Designing an antibody Fv against a bacterial DUF503 domain-containing protein

A leucine on one strand of this DUF503 domain-containing protein offered the starting antibody both a greasy side chain and a backbone available for hydrogen bonding. All structures and outcomes here were computed, with each effect judged by comparing predicted interfaces, and nothing was measured.

Target sequence: MIIGTLIMSIHIPASESLKGKRAVLRSPLTRTRNSFNVSIAEVDHLDKWQRATIGVACVNTDQKHANATLDKVVELWNRESDLQILDYDISLETIGLEWS

Starting Fv: VH: QVHLEESGGGLVKPGGSLRLSCVASGFTFDNYFMSWIRQAPGKGLEWLSYIFQDSGSTSNADSMKGRFTISRDNARSSLYLQVHSLRVEDTAVYYCARQQPEKTRLRVVPMHWGQGTLVTVSS VL: QSALTQPPSASGTPGQRVTISCSGSSSKRGFLGVHWYQQLPGTAPKLLIYSNNKRPSGVPDRFSGSRSGTSASLAISGLRSEDEADYYCAALEVFTGAIVFGTGTKVTVL

Computed backbone of the complex, before any changes:
């Protein structure tokens, strides 16, 4: 069993409130949930107007497919004009099952 | 072709000030985060700051507190580092770097570096 | 203190494989993707590996990167004399947004 994780650090340059940040984040969060078989949430910097940390997780049997899914999530967020990805990390972990 | 050229280094006494400049060409400067990194002689790399495209926001290392100020002039495709109250331990080569390439997934990795400008702080 | 620790030196003969570790601090601070830089003597650093294991165009495939938890590794297979350089890892620290460089490793080709 493969668990894939993605962490994205986000900058929101035009945000002047927590409400403004959440409005910027709402569309990419919803589109990610609708387009990919993943769990996604803001997981840190919740009190910052211009920062967000986004966590993503998926389950798969294939490392290549899990990585490709998470790469596509990064692409979706990269196309957002109202935010900027500062950096990200994709991690794949094999969990205790053997497939034969 | 991407080019970054640093200037404004030189010999300065402790307590002095300098303004370092970096002139960029070969890309749309306004679309990129820019950063300053330094390297003391015989030592490792130390990140100092990056500045976002809009000039209104910066991220700064603790070592910069109160003495160094990053800024940019997008009309002149230029990045600046104003350094004050210089100390001998600030002696280093100061590098300008472009953080994220336009239209790629690579966002904050310093990809293109200038050749650096040397600051020597000596009494 | 947030730090990325590397061995101060590594060496090999031409054709050997050399590996360089990069370890995050035990404080459980989160680092994002690990990047690697090569600095040839008297030159500016050059991006060698980004996002743990990806190579920019123009970097030979004998350079490879890997990541496991808070530890990353750069491998140089088929060591050549032109690989004699300083090597640095780097990552963005999640909580502060700071870029942290590793302590550096001098690779000597014997």
């Amino acid at each position: 069993m493969i668990i894939g994780t993605l962490i994205m650090s986000i900058h929101i340059p035009a945000s002047e409130s927590l409400k403004g940040k959440r409005a910027v984040l709402r569309s990419p969060l919803t589109r990610t949930r609708n387009s990919f078989n993943v769990s996604i949430a803001e997981v840190d910097h919740l009190d910052k107007w211009q920062r967000a940390t986004i966590g993503v997780a998926c389950v798969n049997t294939d490392q290549k497919h899990a990585n490709a899914t998470l790469d596509k999530v990064v692409e979706l967020w990269n196309r957002e004009s109202d935010l900027q990805i500062l950096d990200y990390d994709i991690s794949l972990e094999t969990i205790g099952l053997e497939w034969s | 072709q991407v080019h970054l050229e640093e200037s404004g280094g030189g010999l300065v006494k402790p307590g002095g000030s300098l303004r370092l400049s970096c002139v960029a060409s070969g890309f749309t400067f306004d679309n990129y985060f820019m950063s300053w990194i330094r390297q003391a002689p015989g030592k490792g790399l130390e990140w100092l700051s990056y500045i976002f495209q809009d000039s209104g926001s910066t991220s700064n290392a603790d070592s910069m507190k109160g003495r160094f100020t990053i800024s940019r002039d997008n009309a002149r495709s230029s990045l600046y580092l104003q350094v004050h109250s210089l100390r001998v331990e600030d002696t280093a080569v100061y590098y300008c770097a472009r953080q994220q390439p336009e239209k790629t997934r690579l966002r904050v990795v310093p990809m293109h570096w200038g050749q650096g400008t040397l600051v020597t702080v000596s009494s | 203190q947030s730090a990325l620790t590397q061995p101060p030196s590594a060496s090999g003969t031409p054709g050997q494989r050399v590996t360089i570790s990069c370890s995050g601090s035990s404080s459980k601070r989160g680092f994002l993707g690990v990047h690697w830089y090569q600095q040839l003597p008297g030159t500016a650093p050059k991006l060698l590996i980004y996002s743990n294991n990806k190579r920019p165009s123009g970097v030979p495939d004998r350079f490879s990167g890997s990541r496991s938890g808070t530890s990353a590794s750069l491998a140089i297979s088929g060591l050549r004399s032109e690989d004699e350089a300083d090597y640095y890892c780097a990552a963005l620290e999640v909580f502060t947004g700071a870029i942290v460089f590793g302590t550096g490793t001098k690779v000597t080709v014997l």

That leucine was L86, and the neighboring D87, Y88 and D89 faced the light chain. Binder residues carry H: for the heavy chain or L: for the light, target residues have no prefix, and numbering is sequential along each chain. Each variant was built on and compared with the reference, the best design up to that point.

The first variant, H:F52I+L:G33P, replaced a ring resting against H11 and a glycine whose backbone bonded to that of Y88. With these swaps, the binder was predicted to bind far less tightly. No reliable pose emerged. Proline lacks an amide hydrogen and restricts the backbone, so it may have spoiled the pairing, though the lost ring could also have mattered.

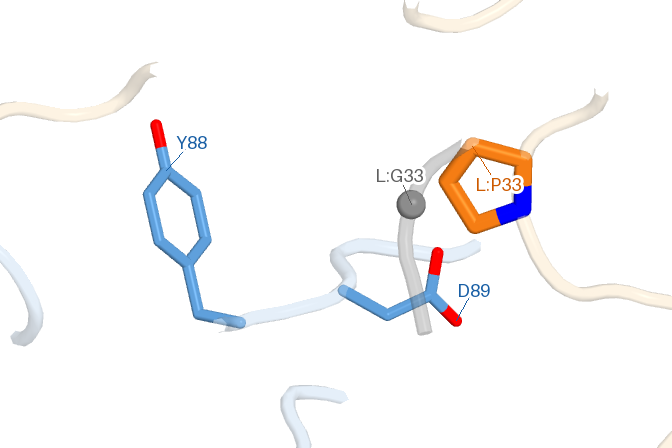
L:G33P is shown by Y88 and D89, with the old side chain gray, the new one orange and target residues blue. In every panel, a dashed line is a polar contact in that particular model; the text goes by what most predictions agree on, which may be fewer bonds.

In H:Q53R+H:D54G+L:L32P+L:G97A, H:Q53 had hydrogen-bonded to Q84 and L:L32 had nestled against I7, D87, Y88 and D89, while H:D54 and L:G97 only grazed P13 and R51, respectively. Engineered into the reference, the swaps greatly loosened modelled binding. The complex could not be placed with confidence. Losing the leucine's broad contact was one plausible cause.

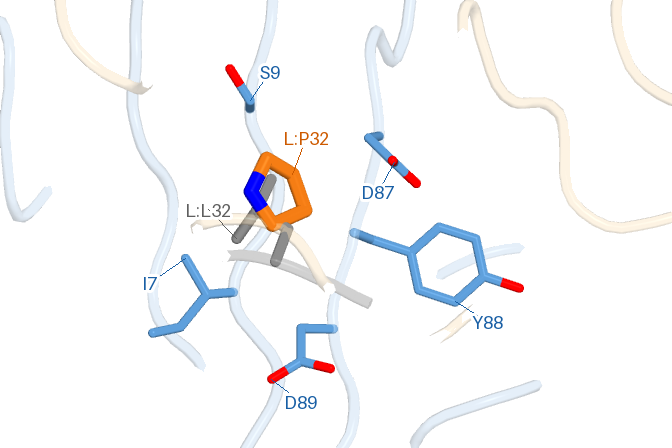
L:L32P is shown with I7, S9, D87, Y88 and D89.

H:F33L+L:V94E changed a ring lying against Q84 and L86 and a valine that brushed H45, R51 and T53. As I read it, this was a predicted gain for binding, and it became the reference. H:L33 made no consistent contact, but L:E94 formed a backbone hydrogen bond with R51 and both bonded to and leaned on T53. These polar contacts probably outweighed the like charge of nearby D44, although neither swap was tested alone.

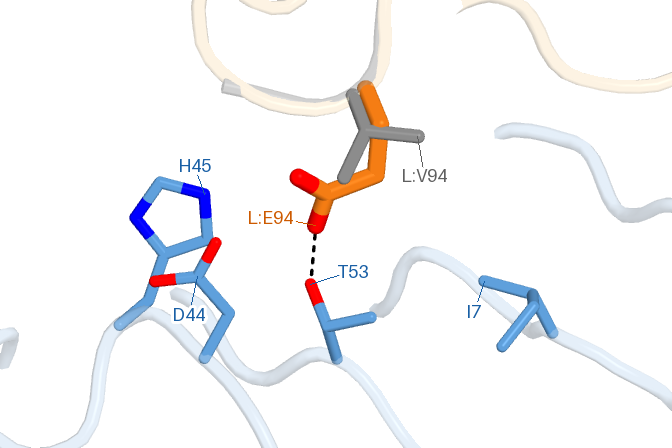
L:V94E is shown with I7, D44, H45 and T53.

H:T104K+H:V108S altered a threonine skimming N78 and a valine that lay against L86 and paired with its backbone. With both swaps, the binder appeared in the model to bind about as tightly, so the reference stood. The lysine still only skimmed N78. The serine kept the valine's contacts and added a hydrogen bond to the L86 backbone, and H:L106 settled against Y88. Backbone pairing may have mattered more here than a greasy side chain.

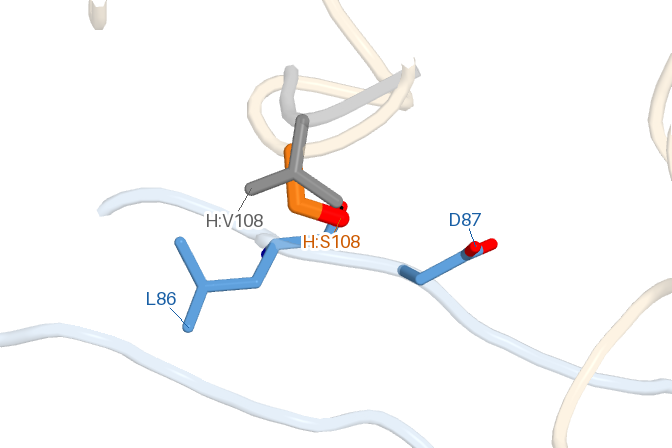
H:V108S is shown beside L86 and D87.

Next came H:F52L+L:L32K+L:L92Y+L:F95Y. H:F52 had covered H11 and L86, L:L32 had lain by I7 and the strand from D87 to D89, L:L92 had touched D87, and L:F95 had rested on H45 with a backbone hydrogen bond. Built into the reference, the set sharply weakened predicted binding. No dependable pose remained, and with so much nonpolar contact altered together, no single swap could be blamed.

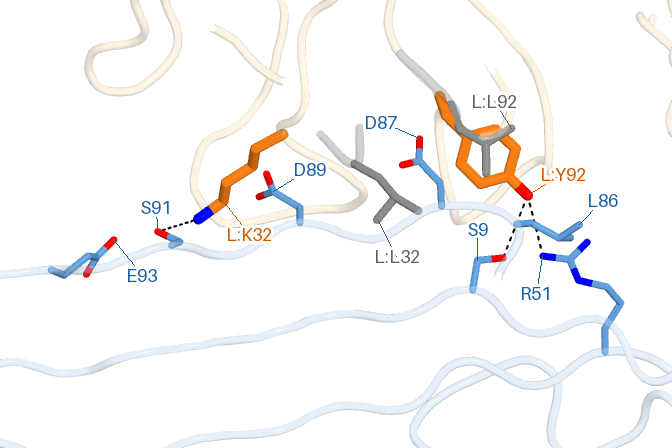
L:L32K and L:L92Y are shown near target residues including S9, R51, L86, D87 and D89.

In H:R107K+H:V108I+L:R29T+L:N52Q, H:R107 had lain along I85 and L86, bonding to N78 and the I85 backbone, and H:V108 had paired with L86. L:R29 had formed a salt bridge with D44, and L:N52 a hydrogen bond with D89. To my eye, this was a large predicted loss. The model found no convincing pose. Even conservative swaps change reach and shape, which may have misaligned the polar contacts.

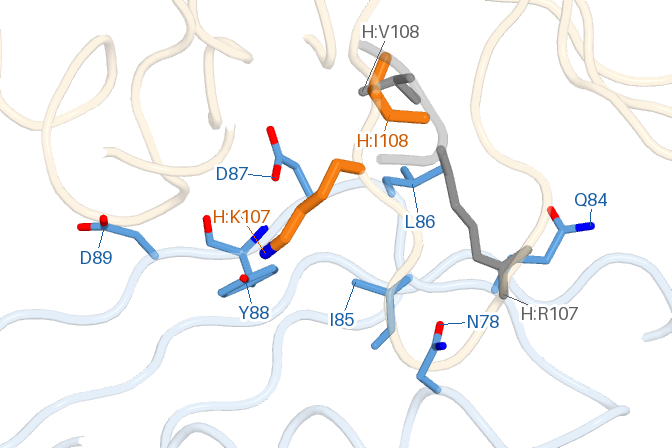
H:R107K and H:V108I, laid onto the earlier design's pose, are shown with N78 and the strand from Q84 to D89.

H:R105K+L:N52D changed an arginine salt-bridged to helix residue E75 and the asparagine bonded to D89. With this pair, computed binding was far weaker. The binder's position became uncertain. Aspartate would put a negative charge beside D89, and lysine offers fewer hydrogen-bond donors than arginine, so either could have hurt.

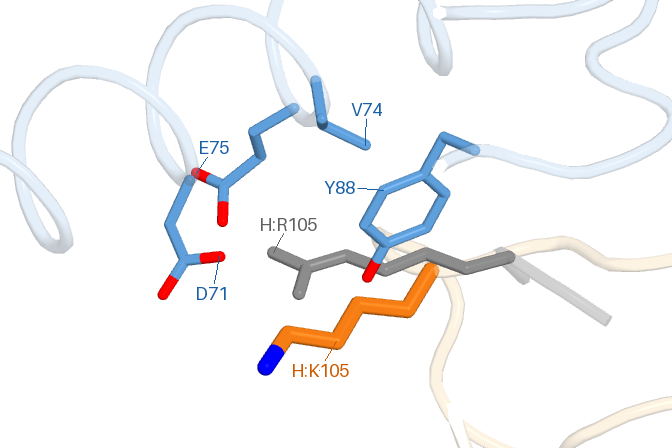
H:R105K is shown with D71, V74, E75 and Y88.

H:Y50I+H:F52G removed a tyrosine at the fringe of L86 and the ring covering H11 and L86. Introduced into the reference, the swaps severely loosened predicted binding. There was no trustworthy pose to inspect, but glycine would presumably have left that patch uncovered.

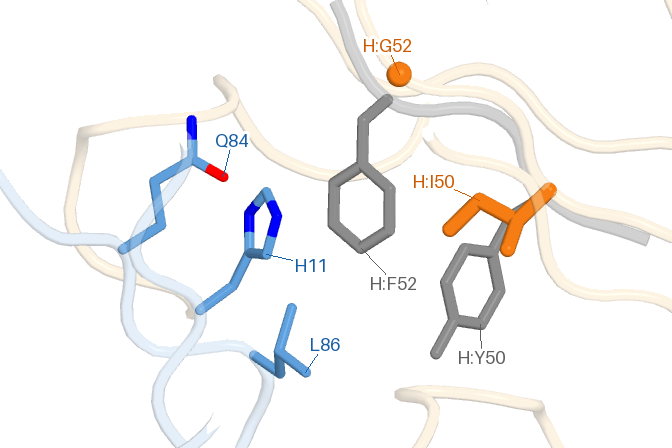
H:F52G and H:Y50I, laid onto the earlier design's pose, are shown with H11, Q84 and L86.

H:S57T+L:E94T replaced a serine just within reach of H11 and Q50 and the glutamate bonded to R51 and T53. I read the result as a predicted loss for binding. H:T57 now pressed against H11, but L:T94 only brushed I7, H45, R51 and T53. The new contact apparently did not repay the glutamate's lost hydrogen bonds.

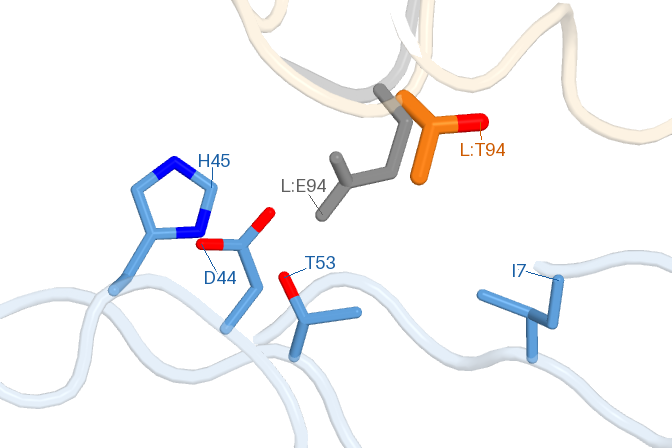
L:E94T is shown with I7, D44, H45 and T53.

H:S57I+L:R29N changed the same peripheral serine and the arginine bridging to D44. With these swaps, the binder was expected to bind less tightly. The isoleucine stayed marginal, and the asparagine had no lasting contact, though L:E94 gained a hydrogen bond to H45. The missing salt bridge may have contributed.

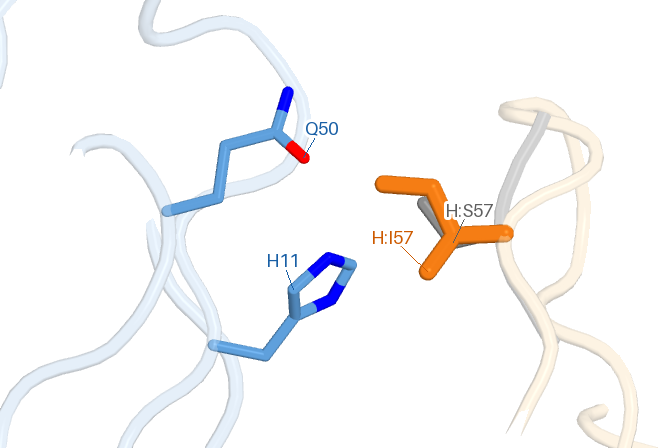
H:S57I is shown near H11 and Q50.

H:R107P+L:R29L replaced the arginine that reached N78, I85 and L86 and the one paired with D44. Placed in the reference, the swaps greatly weakened modelled binding. No credible pose was found. Proline may have distorted the loop beside the L86 strand, and leucine could not form a salt bridge.

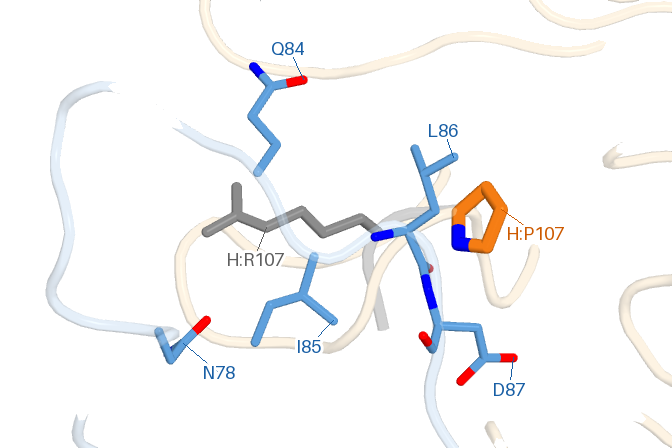
H:R107P, laid onto the earlier design's pose, is shown with N78, Q84, I85, L86 and D87.

H:S57G+L:L32D altered the serine near H11 and Q50 and the leucine tucked against I7, D87, Y88 and D89. As I see it, this was a heavy predicted loss. The pose was again unresolved. Aspartate would face acidic neighbors, but proline and lysine here had also appeared in much weaker variants, so lost nonpolar packing was the more general suspect.

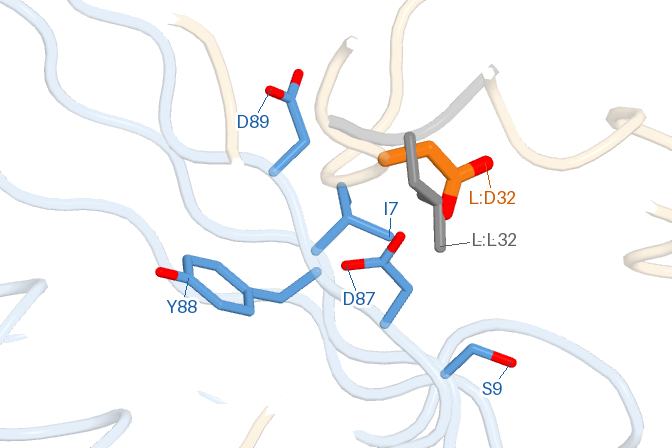
L:L32D, laid onto the earlier design's pose, is shown with I7, S9, D87, Y88 and D89.

In H:T58I+H:E102V+L:G33S+L:G97D, H:T58 had no regular contact, H:E102 grazed N78, L:G33 paired with the Y88 backbone, and L:G97 grazed R51. With these swaps, the binder was predicted to bind more tightly, and this became the reference. L:S33 kept the pairing and added hydrogen bonds to the Y88 backbone and D89. L:D97 lay against R51 in a salt bridge, and L:E94 gained a backbone hydrogen bond with H45. Neither new heavy-chain residue held a contact, so the light-chain swaps were the likelier contributors.

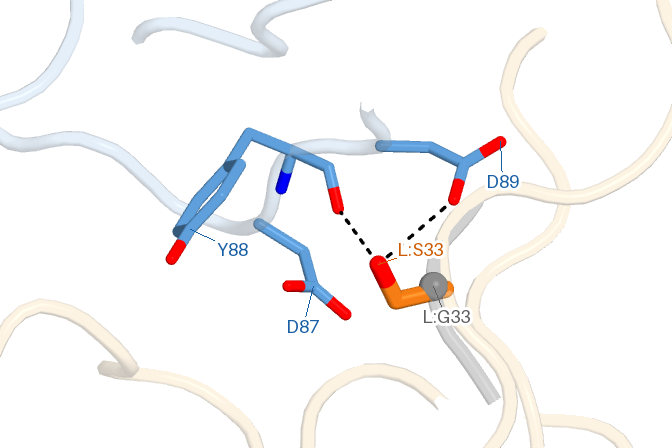
L:G33S is shown beside D87, Y88 and D89.

L:R29N+L:F95N changed an arginine that had no stable contact in this reference and a ring that now only skimmed D44 and H45. Engineered in, the pair loosened computed binding. The asparagines were equally detached. L:E94 gained a hydrogen bond to H45, while L:S33 lost its backbone pairing with Y88. Local contacts did not explain the result, though the loops may have shifted.

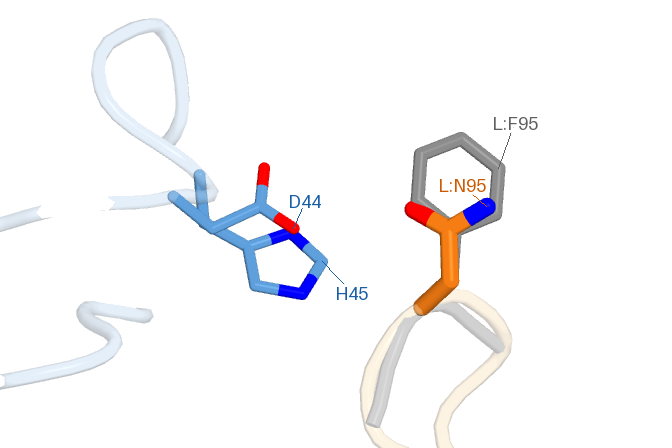
L:F95N is shown near D44 and H45.

H:R107L+L:E94A replaced an arginine now resting on Q84 and I85 and the glutamate that lay against D44 and T53 and bonded with H45, R51 and T53. By my reading, this was a large predicted loss. The leucine merely brushed L86 and D87, and the alanine kept only backbone hydrogen bonds, with H45 and T53. H:R105 lost its salt bridges to D71 and E75, and H:V108 its pairing with L86. New hydrogen bonds from H:T104 to N78, H:L106 to I85 and L:S33 to D87 suggested that the binder had slid into a poorer fit.

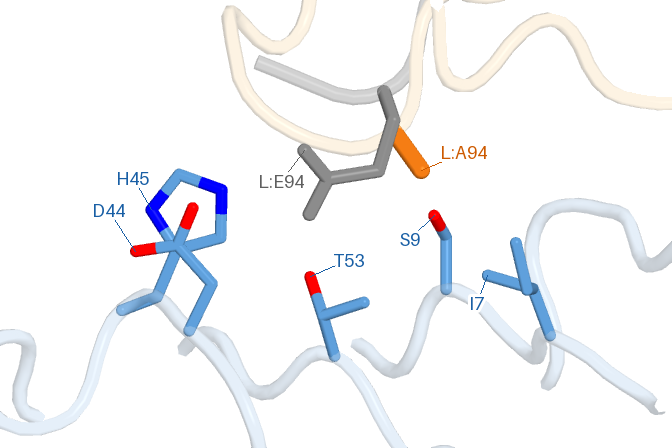
L:E94A is shown with I7, S9, D44, H45 and T53.

H:R107L+L:I99L changed the same arginine on Q84 and I85, along with an isoleucine that had no persistent target contact. With this pair, modelled binding was tighter, and the variant became the reference. H:L107 rested on Q84 and paired with the L86 backbone, while L:L99 remained out of contact. The added pairing probably helped. Because H:R107L appeared in both variants, the previous loss pointed toward L:E94A.

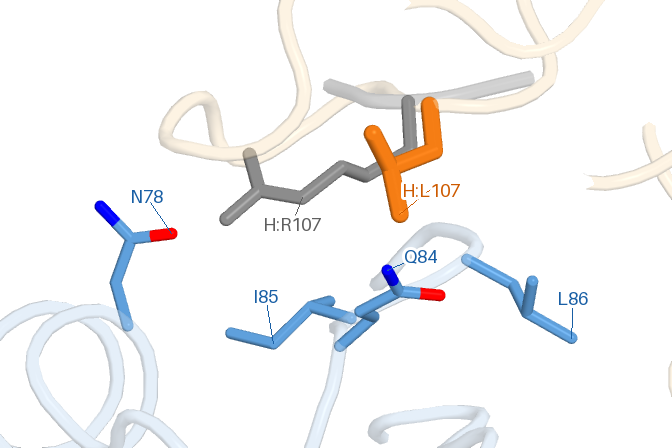
H:R107L is shown with N78, Q84, I85 and L86.

H:F52Y+L:E94A altered the ring over H11 and L86 and the glutamate set among D44, H45, R51 and T53. Added to the reference, the swaps greatly loosened predicted binding. The tyrosine kept the ring's contacts, but the alanine only grazed S9 and H45, and L:D97 no longer lay against R51. This again suggested that the glutamate held the light-chain loop in place, though a cost from the tyrosine could not be excluded.

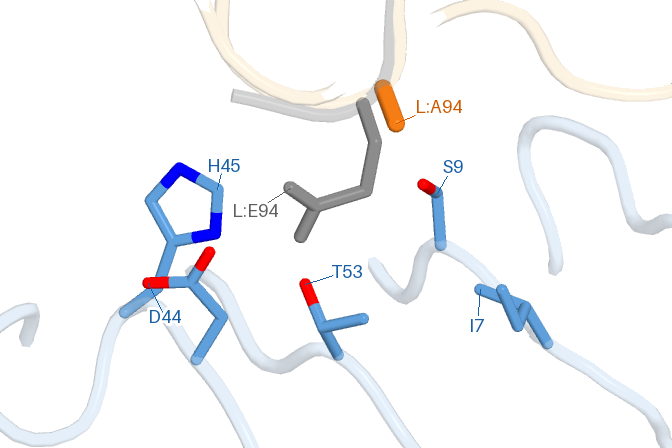
L:E94A is shown among I7, S9, D44, H45 and T53.

The best design overall was the reference established by H:R107L+L:I99L. It carried H:F33L+H:T58I+H:E102V+H:R107L+L:G33S+L:V94E+L:G97D+L:I99L, had a confidently modelled interface, and was predicted to bind far better than the start.

Final Fv: VH: QVHLEESGGGLVKPGGSLRLSCVASGFTFDNYLMSWIRQAPGKGLEWLSYIFQDSGSISNADSMKGRFTISRDNARSSLYLQVHSLRVEDTAVYYCARQQPVKTRLLVVPMHWGQGTLVTVSS VL: QSALTQPPSASGTPGQRVTISCSGSSSKRGFLSVHWYQQLPGTAPKLLIYSNNKRPSGVPDRFSGSRSGTSASLAISGLRSEDEADYYCAALEEFTDALVFGTGTKVTVL

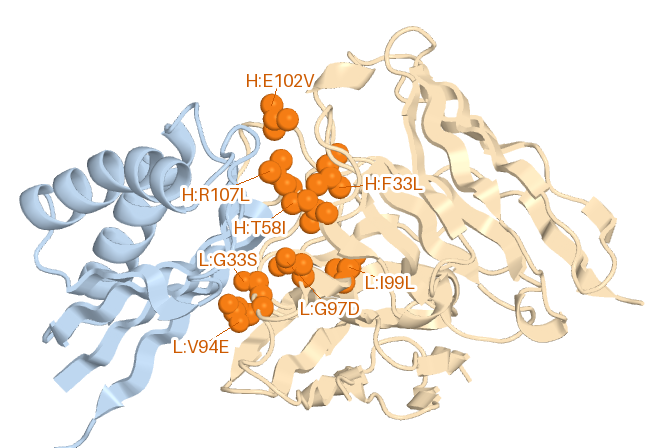
The whole final complex is shown with the target pale blue, the binder pale orange and side chains that differ from the start as orange spheres.

The predictions favored a binder anchored along the strand from Q84 to D89. H:L107 and H:V108 paired with the L86 backbone, H:F52 covered H11 and L86, and nonpolar L:L32 and L:L92 lay against D87, with L:L32 also reaching I7 and Y88. The acidic D87 and D89 suited hydrogen-bond donors and positive charge, supplied by L:S33, L:H35, L:N52 and L:R67. On one flank, H:R105 met D71 and E75 on the helix. On the other, the predictions favored glutamate at L:94 by H45, R51 and T53, aspartate at L:97 against R51, and arginine at L:29 near D44.

They disfavored proline in the loops facing the strand, acidic residues beside D87 and D89, giving up L:L32 or H:F52, and shortening L:E94. Since every variant combined swaps, these remain inferences, best supported where changes at one position repeatedly accompanied the same predicted outcome.